A helical minibinder against the antitoxin RelB

A lone tryptophan on the last helix of the target, the addiction module antitoxin RelB from Bacteroidota, offered a broad aromatic face to a binder. The rest of the site stretched across neighbouring helices and short strands, mixing hydrophobic side chains with several arginines.

Target sequence: MDTTEKRNHARELIGKLDDEFFTAIYTLMESHVRQVEDRVLGYTAGGDPVKVGEFLAQADEQVQRAKAGEGLSVDELRKRSDAWLERTR

Starting minibinder, 94 residues: MIEEILEEIRETLLEILEIAKKYGDPEVVDIVMKRVEKFPKDNPNAFLQFVLTIMSLMAEDENMREIQHIDPELYEKVIKFQKLVDELLEEEES

Here is the predicted structure of the unmutated complex.
Amino acid sequence: MDTTEKRNHARELIGKLDDEFFTAIYTLMESHVRQVEDRVLGYTAGGDPVKVGEFLAQADEQVQRAKAGEGLSVDELRKRSDAWLERTR
Amino acid sequence: MIEEILEEIRETLLEILEIAKKYGDPEVVDIVMKRVEKFPKDNPNAFLQFVLTIMSLMAEDENMREIQHIDPELYEKVIKFQKLVDELLEEEES
């Protein structure tokens, strides 16, 4: 069973757990997710940390904006591309 | 053509991130790599914003900038990535 199938099956299993066992599993899942999302992915030029959870949420928001026709213009994308290349020198 | 360039961009970014795992937190980098692997390319604008954001974080990170100077394989792939993005943007302007 691949990971996608296991994840779908887990969604069904969650509904079959009694409240006490579900709470224990929920606590473990929440703790692990918070631990990962609180980790620092990198730092901005100003030295501010960028957390994994914040990055992933921003990526999801960027997708939604682009699907709604509110994406960046080609000009804006080119400016971003040029800017990061200059910083890697 | 556009789909092919997007896939090459994805593959090149994954190679860059695999190298970055040697120098950073591999668990965190792996999370980003998994999102890159699954990121849909049916909206090129969203795809580009996502990959450029990752590259911007790497370029702003002082340690990663230093690693690019001493790891020639990483540097080569970053340059390749830039060329692919330039190629894609030229196609979008046409």

Every structure and outcome described here was computed, and none came from a measurement. Each round placed a set of binder mutations on the running best, initially the starting design.

Round 1 changed glutamate 27 to glutamine, threonine 53 to isoleucine and glutamine 82 to isoleucine, and predicted affinity fell. Binder Glu27 had formed a salt bridge with target Arg39, Thr53 had touched target Phe55, and Gln82 had hydrogen-bonded to target Ser81. No reliable pose emerged, but losing the charge and the hydrogen bond may have mattered.

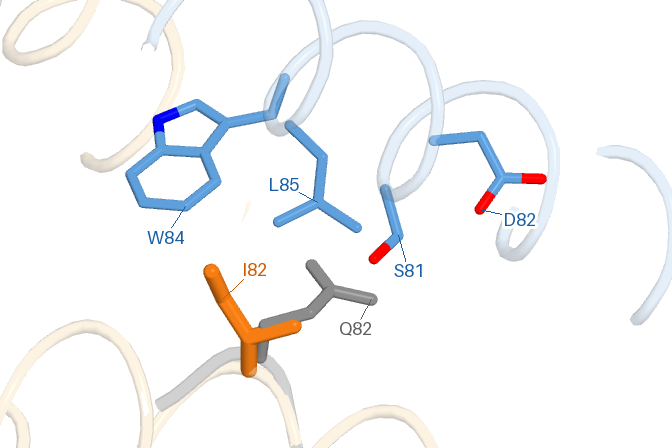
Glutamine 82 to isoleucine near target Ser81, Trp84 and Leu85, with the old side chain gray, the new one orange and target residues blue. Dashes in these pictures mark polar contacts in a single prediction; the description keeps to bonds found in a majority of the models.

In round 2, serine 56 to valine, glutamate 60 to aspartate and glutamate 93 to methionine scored below the running best. The variant's placement was uncertain. Methionine could not keep Glu93's salt bridge with target Arg78, and aspartate perhaps fell short of target Thr44, Ala45 and Arg87, which Glu60 had reached.

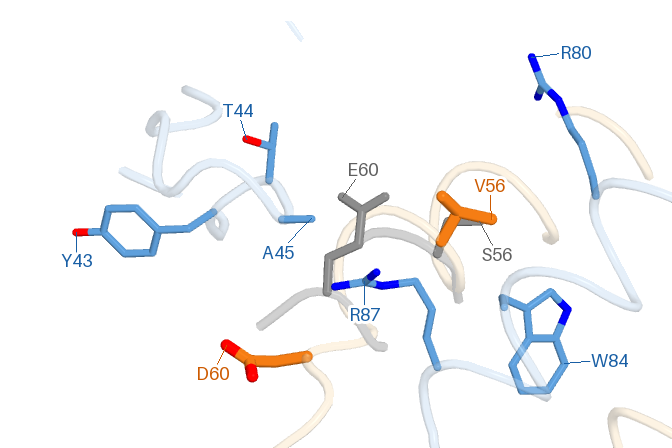
Glutamate 60 to aspartate and serine 56 to valine, overlaid on the earlier pose near target Thr44, Trp84 and Arg87.

Round 3 combined glutamate 27 to lysine, isoleucine 54 to lysine and aspartate 61 to leucine, for a predicted loss. Although the model was inconclusive, one lysine would have faced target Arg39, a like charge, and the other replaced a hydrophobic partner of target Phe55. Binder Asp61 had made little contact.

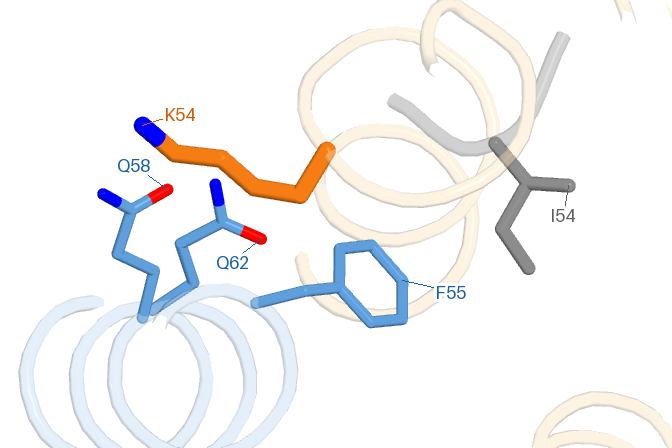
Isoleucine 54 to lysine, overlaid on the earlier pose near target Phe55, Gln58 and Gln62.

Valine 28 to tyrosine, leucine 89 to isoleucine and glutamate 92 to serine, in round 4, were expected to reduce affinity greatly. Val28, on binder helix 2, had nestled among target Arg39, Leu41 and Val52, where a ring may not have fitted. Isoleucine might also have disturbed Leu89's fit against target Leu77 and Arg78, though the new contacts remained unresolved.

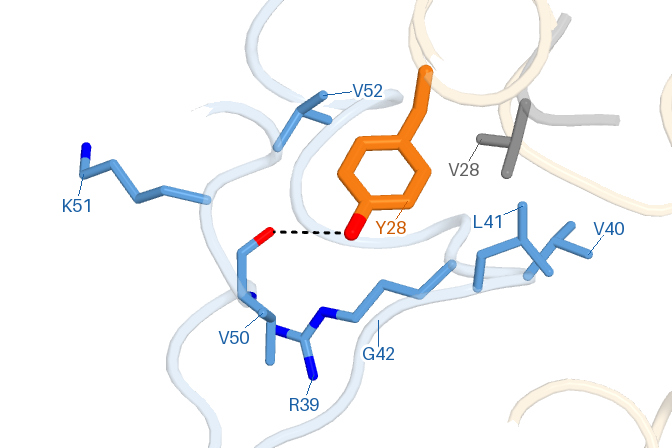
Valine 28 to tyrosine beside target Arg39, Leu41 and Val52.

Round 5 changed isoleucine 31 to tyrosine, arginine 35 to methionine and valine 85 to arginine. Predicted affinity fell sharply, with no dependable complex. Possible causes included removing Arg35's salt bridge to target Asp60, enlarging the side chain against target Val36, and introducing a bulky charge near target Ser81.

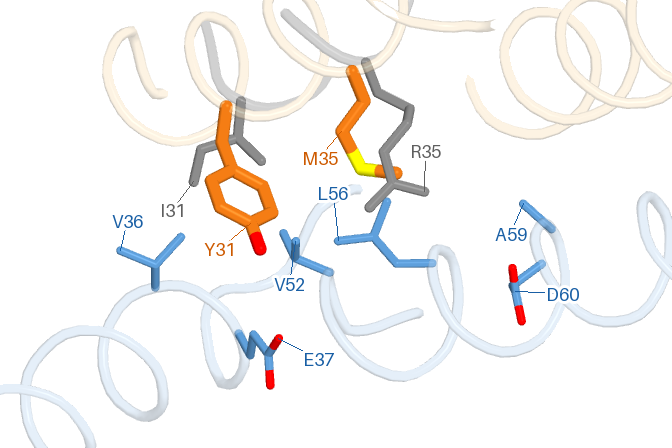
Isoleucine 31 to tyrosine and arginine 35 to methionine near target Val36, Leu56 and Asp60.

With isoleucine 31 to glutamine, glutamate 60 to aspartate and valine 85 to glycine, round 6 scored far below the running best. The binder could not be placed with confidence. Glutamine was plausibly a poorer partner than Ile31 for target Val36, and glycine may have loosened binder helix 5.

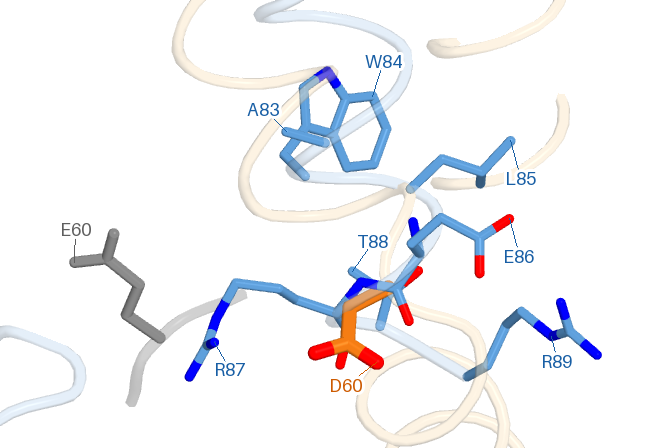
Glutamate 60 to aspartate, overlaid on the earlier pose with target Trp84, Arg87 and Thr88.

Round 7 introduced valine 28 to phenylalanine, leucine 57 to serine and aspartate 86 to serine, and the variant was predicted to bind more weakly. Binder Leu57 had covered target Leu41, Val50 and Phe55, which a small polar serine could hardly do. That may have outweighed removing Asp86's like charge near target Asp82, but the pose was doubtful.

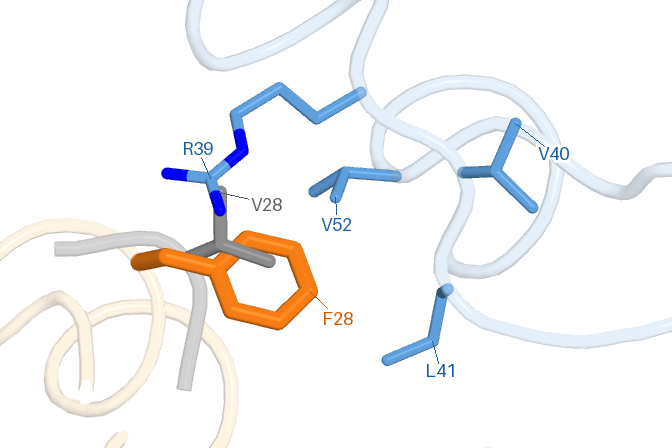
Valine 28 to phenylalanine beside target Arg39, Leu41 and Val52.

In round 8, lysine 41 to isoleucine, histidine 69 to tyrosine and glutamine 82 to arginine left predicted affinity about level. Binder Arg82 kept the contacts with target Ser81, Trp84 and Leu85 and added a salt bridge to target Asp82. However, Tyr69 lost the histidine's contact with target Arg89, and binder Gln68 left target Thr88. Position 41 had no steady partner either way. Gains and losses perhaps cancelled, and the starting design remained the running best.

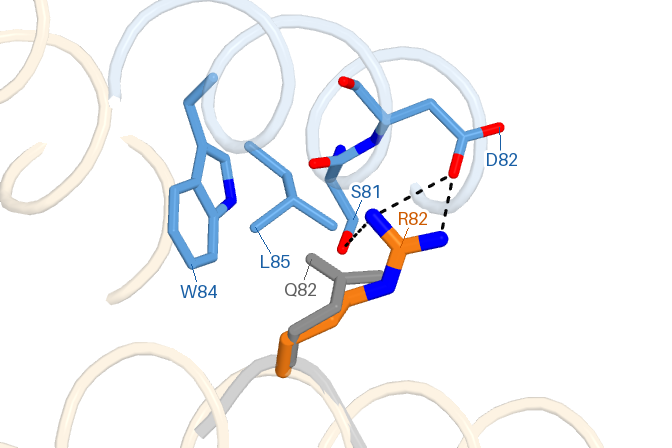
Glutamine 82 to arginine beside target Ser81, Asp82, Trp84 and Leu85.

Round 9 brought isoleucine 54 to glutamine, methionine 55 to arginine and arginine 65 to leucine, and a large predicted loss. On binder helix 3, Ile54 had rested against target Phe55 and Met55 against target Trp84. No trustworthy structure resulted, but polar replacements probably suited those rings poorly, whatever was gained by removing Arg65's charge near target Arg87.

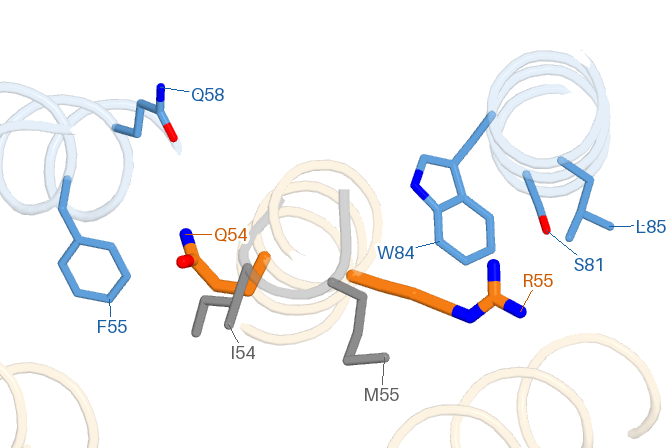
Methionine 55 to arginine and isoleucine 54 to glutamine near target Phe55 and Trp84.

Arginine 35 to phenylalanine, arginine 65 to tyrosine and glutamine 82 to isoleucine followed in round 10, and predicted affinity fell steeply. The arrangement was uncertain, but the new side chains could supply neither Arg35's salt bridge to target Asp60 nor Gln82's hydrogen bond to target Ser81.

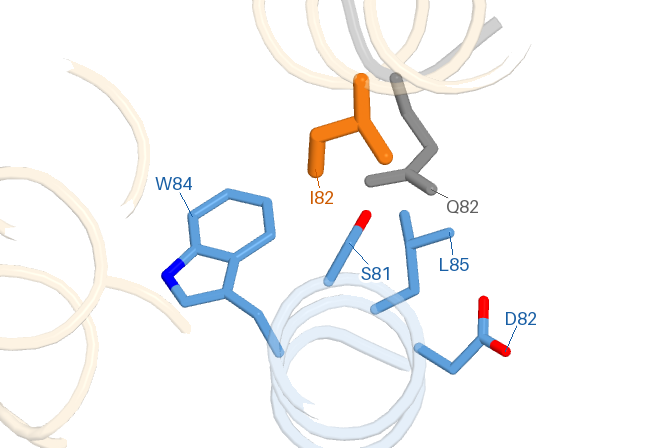
Glutamine 82 to isoleucine beside target Ser81, Trp84 and Leu85.

Round 11 changed asparagine 43 to phenylalanine, alanine 46 to glycine and leucine 48 to tyrosine, which was expected to reduce affinity. The original residues, around the start of binder helix 3, had met target Ala66, Val63 and Leu77, respectively. Without a credible pose, crowding by the rings and helix fraying by glycine remained conjectures.

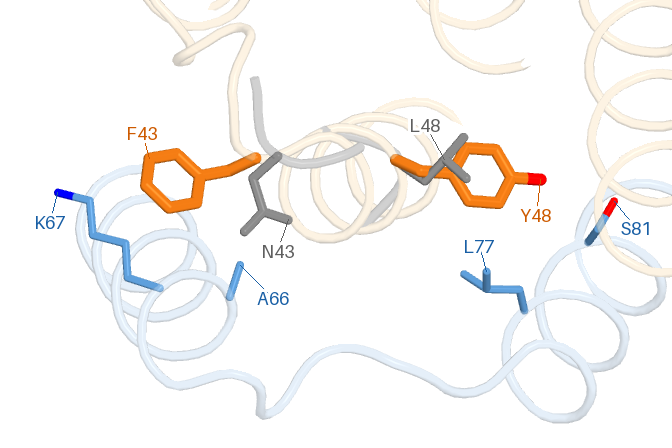
Asparagine 43 to phenylalanine and leucine 48 to tyrosine near target Ala66 and Leu77.

The round 12 variant, carrying threonine 53 to tyrosine, methionine 55 to histidine and glutamine 82 to tryptophan, was predicted to bind much more weakly. Binder Thr53 had adjoined target Phe55, while Met55 and Gln82 had both touched target Trp84. Rigid rings may have crowded these sites, although no clear binding mode was obtained.

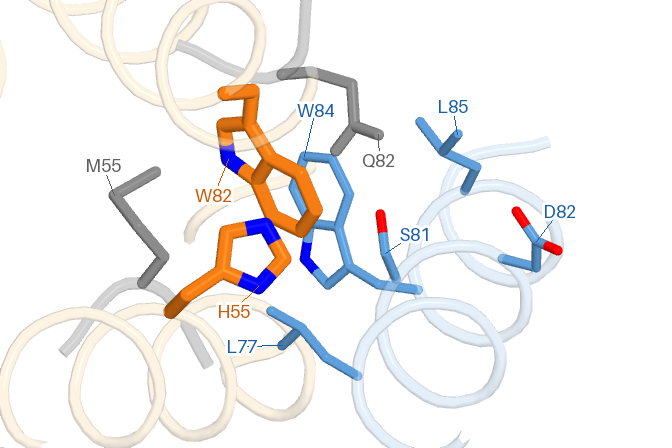
Glutamine 82 to tryptophan and methionine 55 to histidine near target Ser81, Trp84 and Leu85.

Round 13 combined methionine 55 to arginine, arginine 65 to lysine and glutamate 93 to glycine, and scored far below the running best. Its geometry was unreliable. A charge again replaced a hydrophobic partner of target Trp84, and glycine presumably gave up Glu93's contacts with target Val74 and Arg78.

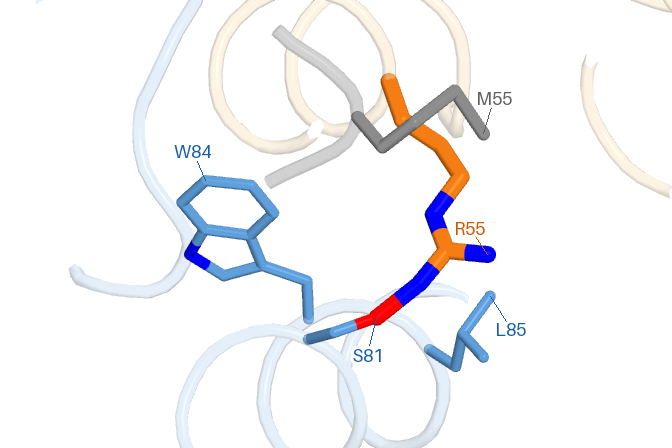
Methionine 55 to arginine beside target Ser81, Trp84 and Leu85.

In round 14, arginine 35 to tryptophan, glutamate 60 to tyrosine and arginine 65 to glutamate gave a predicted loss. Binder Glu65 might have attracted target Arg87, but the acid already beside that arginine, Glu60, was gone, as was the charged partner of target Asp60. The model was too uncertain to separate these effects.

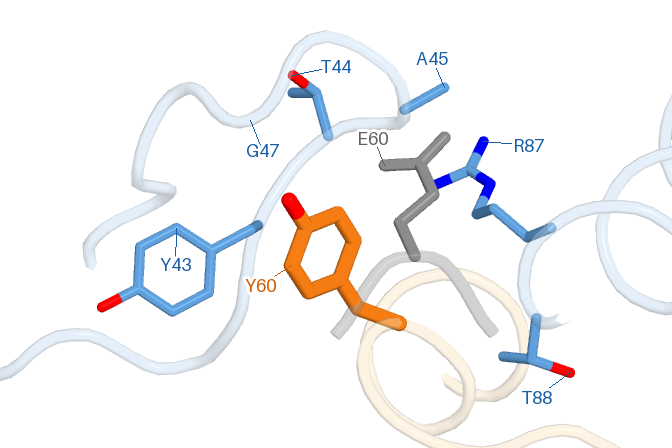
Glutamate 60 to tyrosine near target Tyr43, Thr44 and Arg87.

Round 15 changed methionine 55 to isoleucine, histidine 69 to tyrosine and glutamate 76 to lysine. Predicted affinity rose sharply, and this variant became the running best. Binder Ile55 still lay against target Trp84, Tyr69 touched target Thr88 instead of Arg89, and position 76 had no steady contact before or after. Elsewhere, binder Val32 reached target Leu56, Leu48 switched from target Leu77 to Val74, and Gln49 gained a hydrogen bond to target Gln62, while some packing on target Gly71 and Leu72 was lost.

Isoleucine, hydrophobic but less flexible than methionine, may have seated the tryptophan more firmly. No variant isolated it, however, and the contacts alone did not explain so large a gain.

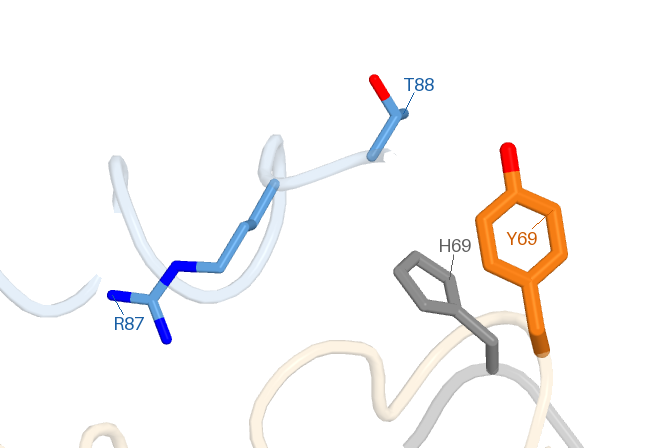
Histidine 69 to tyrosine near target Arg87 and Thr88, with the old binder overlaid on the new pose.

Round 16 introduced glutamine 49 to glutamate, glutamate 60 to asparagine and tyrosine 69 to histidine, and the variant was predicted to bind more tightly. The pose shifted. Where Glu60 had formed a salt bridge with target Arg87, Asn60 hydrogen-bonded to both that arginine and the backbone of target Tyr43, and lay against target Tyr43 and Thr44. An amide both donates and accepts hydrogen bonds, which may have suited this strand.

Binder Glu49 touched only target Leu72, giving up the glutamine's hydrogen bonds and wider packing, and the restored His69 merely grazed target Thr88. Binder Glu27 gained a hydrogen bond to target His32. No mutation could be credited alone, and all three were carried into the running best.

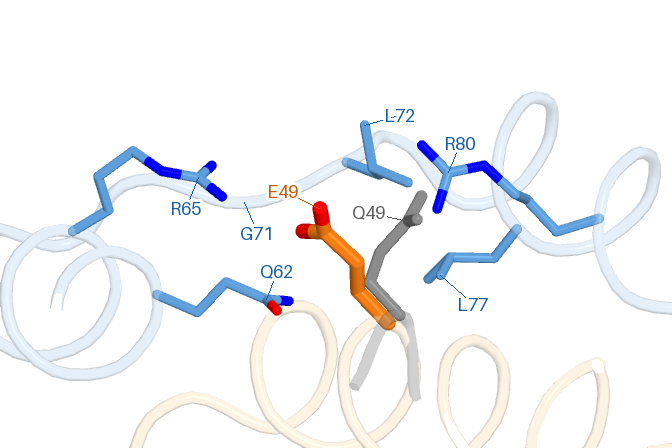
Glutamine 49 to glutamate near target Gln62, Arg65 and Leu72, with the old binder overlaid on the new pose.

Valine 28 to asparagine, alanine 59 to valine and glutamate 93 to aspartate, in round 17, produced a large predicted loss. Binder Asn28 hydrogen-bonded to the backbone of target Val40 and still touched target Leu41, but left target Arg39 and Val52. Asp93 kept the salt bridge to target Arg78 without reaching target Val74, and binder Phe50 lost target Phe55. The reduced packing probably outweighed Val59's closer contact with target Trp84.

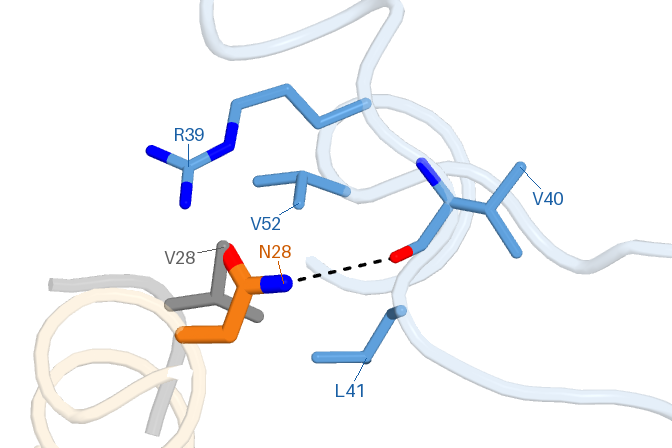
Valine 28 to asparagine beside target Arg39, Val40, Leu41 and Val52.

Round 18 changed proline 40 to tyrosine, alanine 59 to leucine and glutamate 93 to valine, and scored far below the running best, without a convincing pose. Valine removed the charge paired with target Arg78. Tyrosine may have reshaped the loop where Pro40 met target Val63, and leucine may have been too bulky near target Trp84.

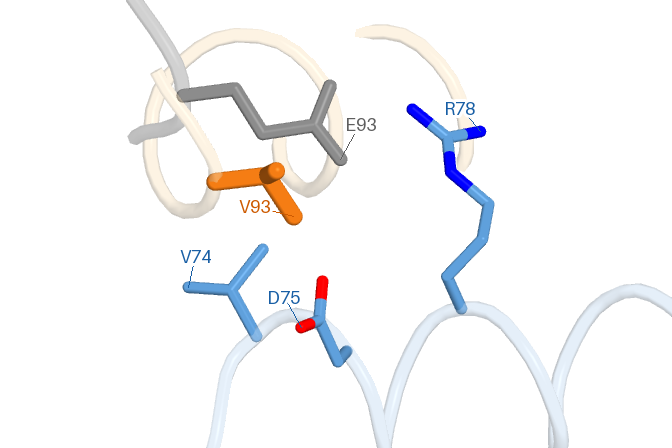
Glutamate 93 to valine, overlaid on the earlier pose near target Val74, Asp75 and Arg78.

The best design overall came from round 16. It scored far above the start, had a confidently modelled interface, and differed by Glu49, Ile55, Asn60 and Lys76.

Final sequence: MIEEILEEIRETLLEILEIAKKYGDPEVVDIVMKRVEKFPKDNPNAFLEFVLTIISLMANDENMREIQHIDPELYKKVIKFQKLVDELLEEEES

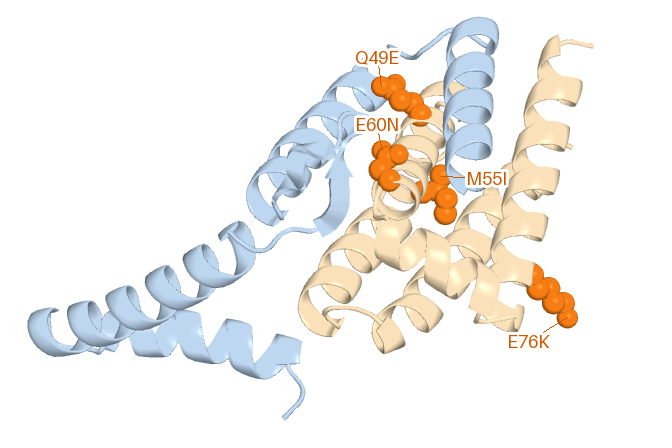
The final complex, with the target pale blue, the binder pale orange and side chains differing from the start as orange spheres.

The predictions favored hydrophobic cover for two target rings: binder Ile55, Val78 and Phe81 against Trp84, and binder Val32, Phe50 and Ile54 against Phe55. Compact Val28 and Leu57 covered the target's strand region around Leu41, while binder Leu48 and Leu89 met target Leu77. Around these patches, the favored design placed acids at 25 and 27 opposite target Arg39, acids at 86 and 93 opposite target Arg78, arginine at 35 opposite target Asp60, and a short amide at 60 between target Tyr43 and Arg87.

Because mutations always came in groups, the warnings were tentative. The predictions disfavored sets that placed rings or a polar residue at binder position 28, polar or charged residues at 54, 55 or 57, hydrophobic replacements at 35 or 82, or glycine in helices, as well as those that shortened or neutralized Glu93.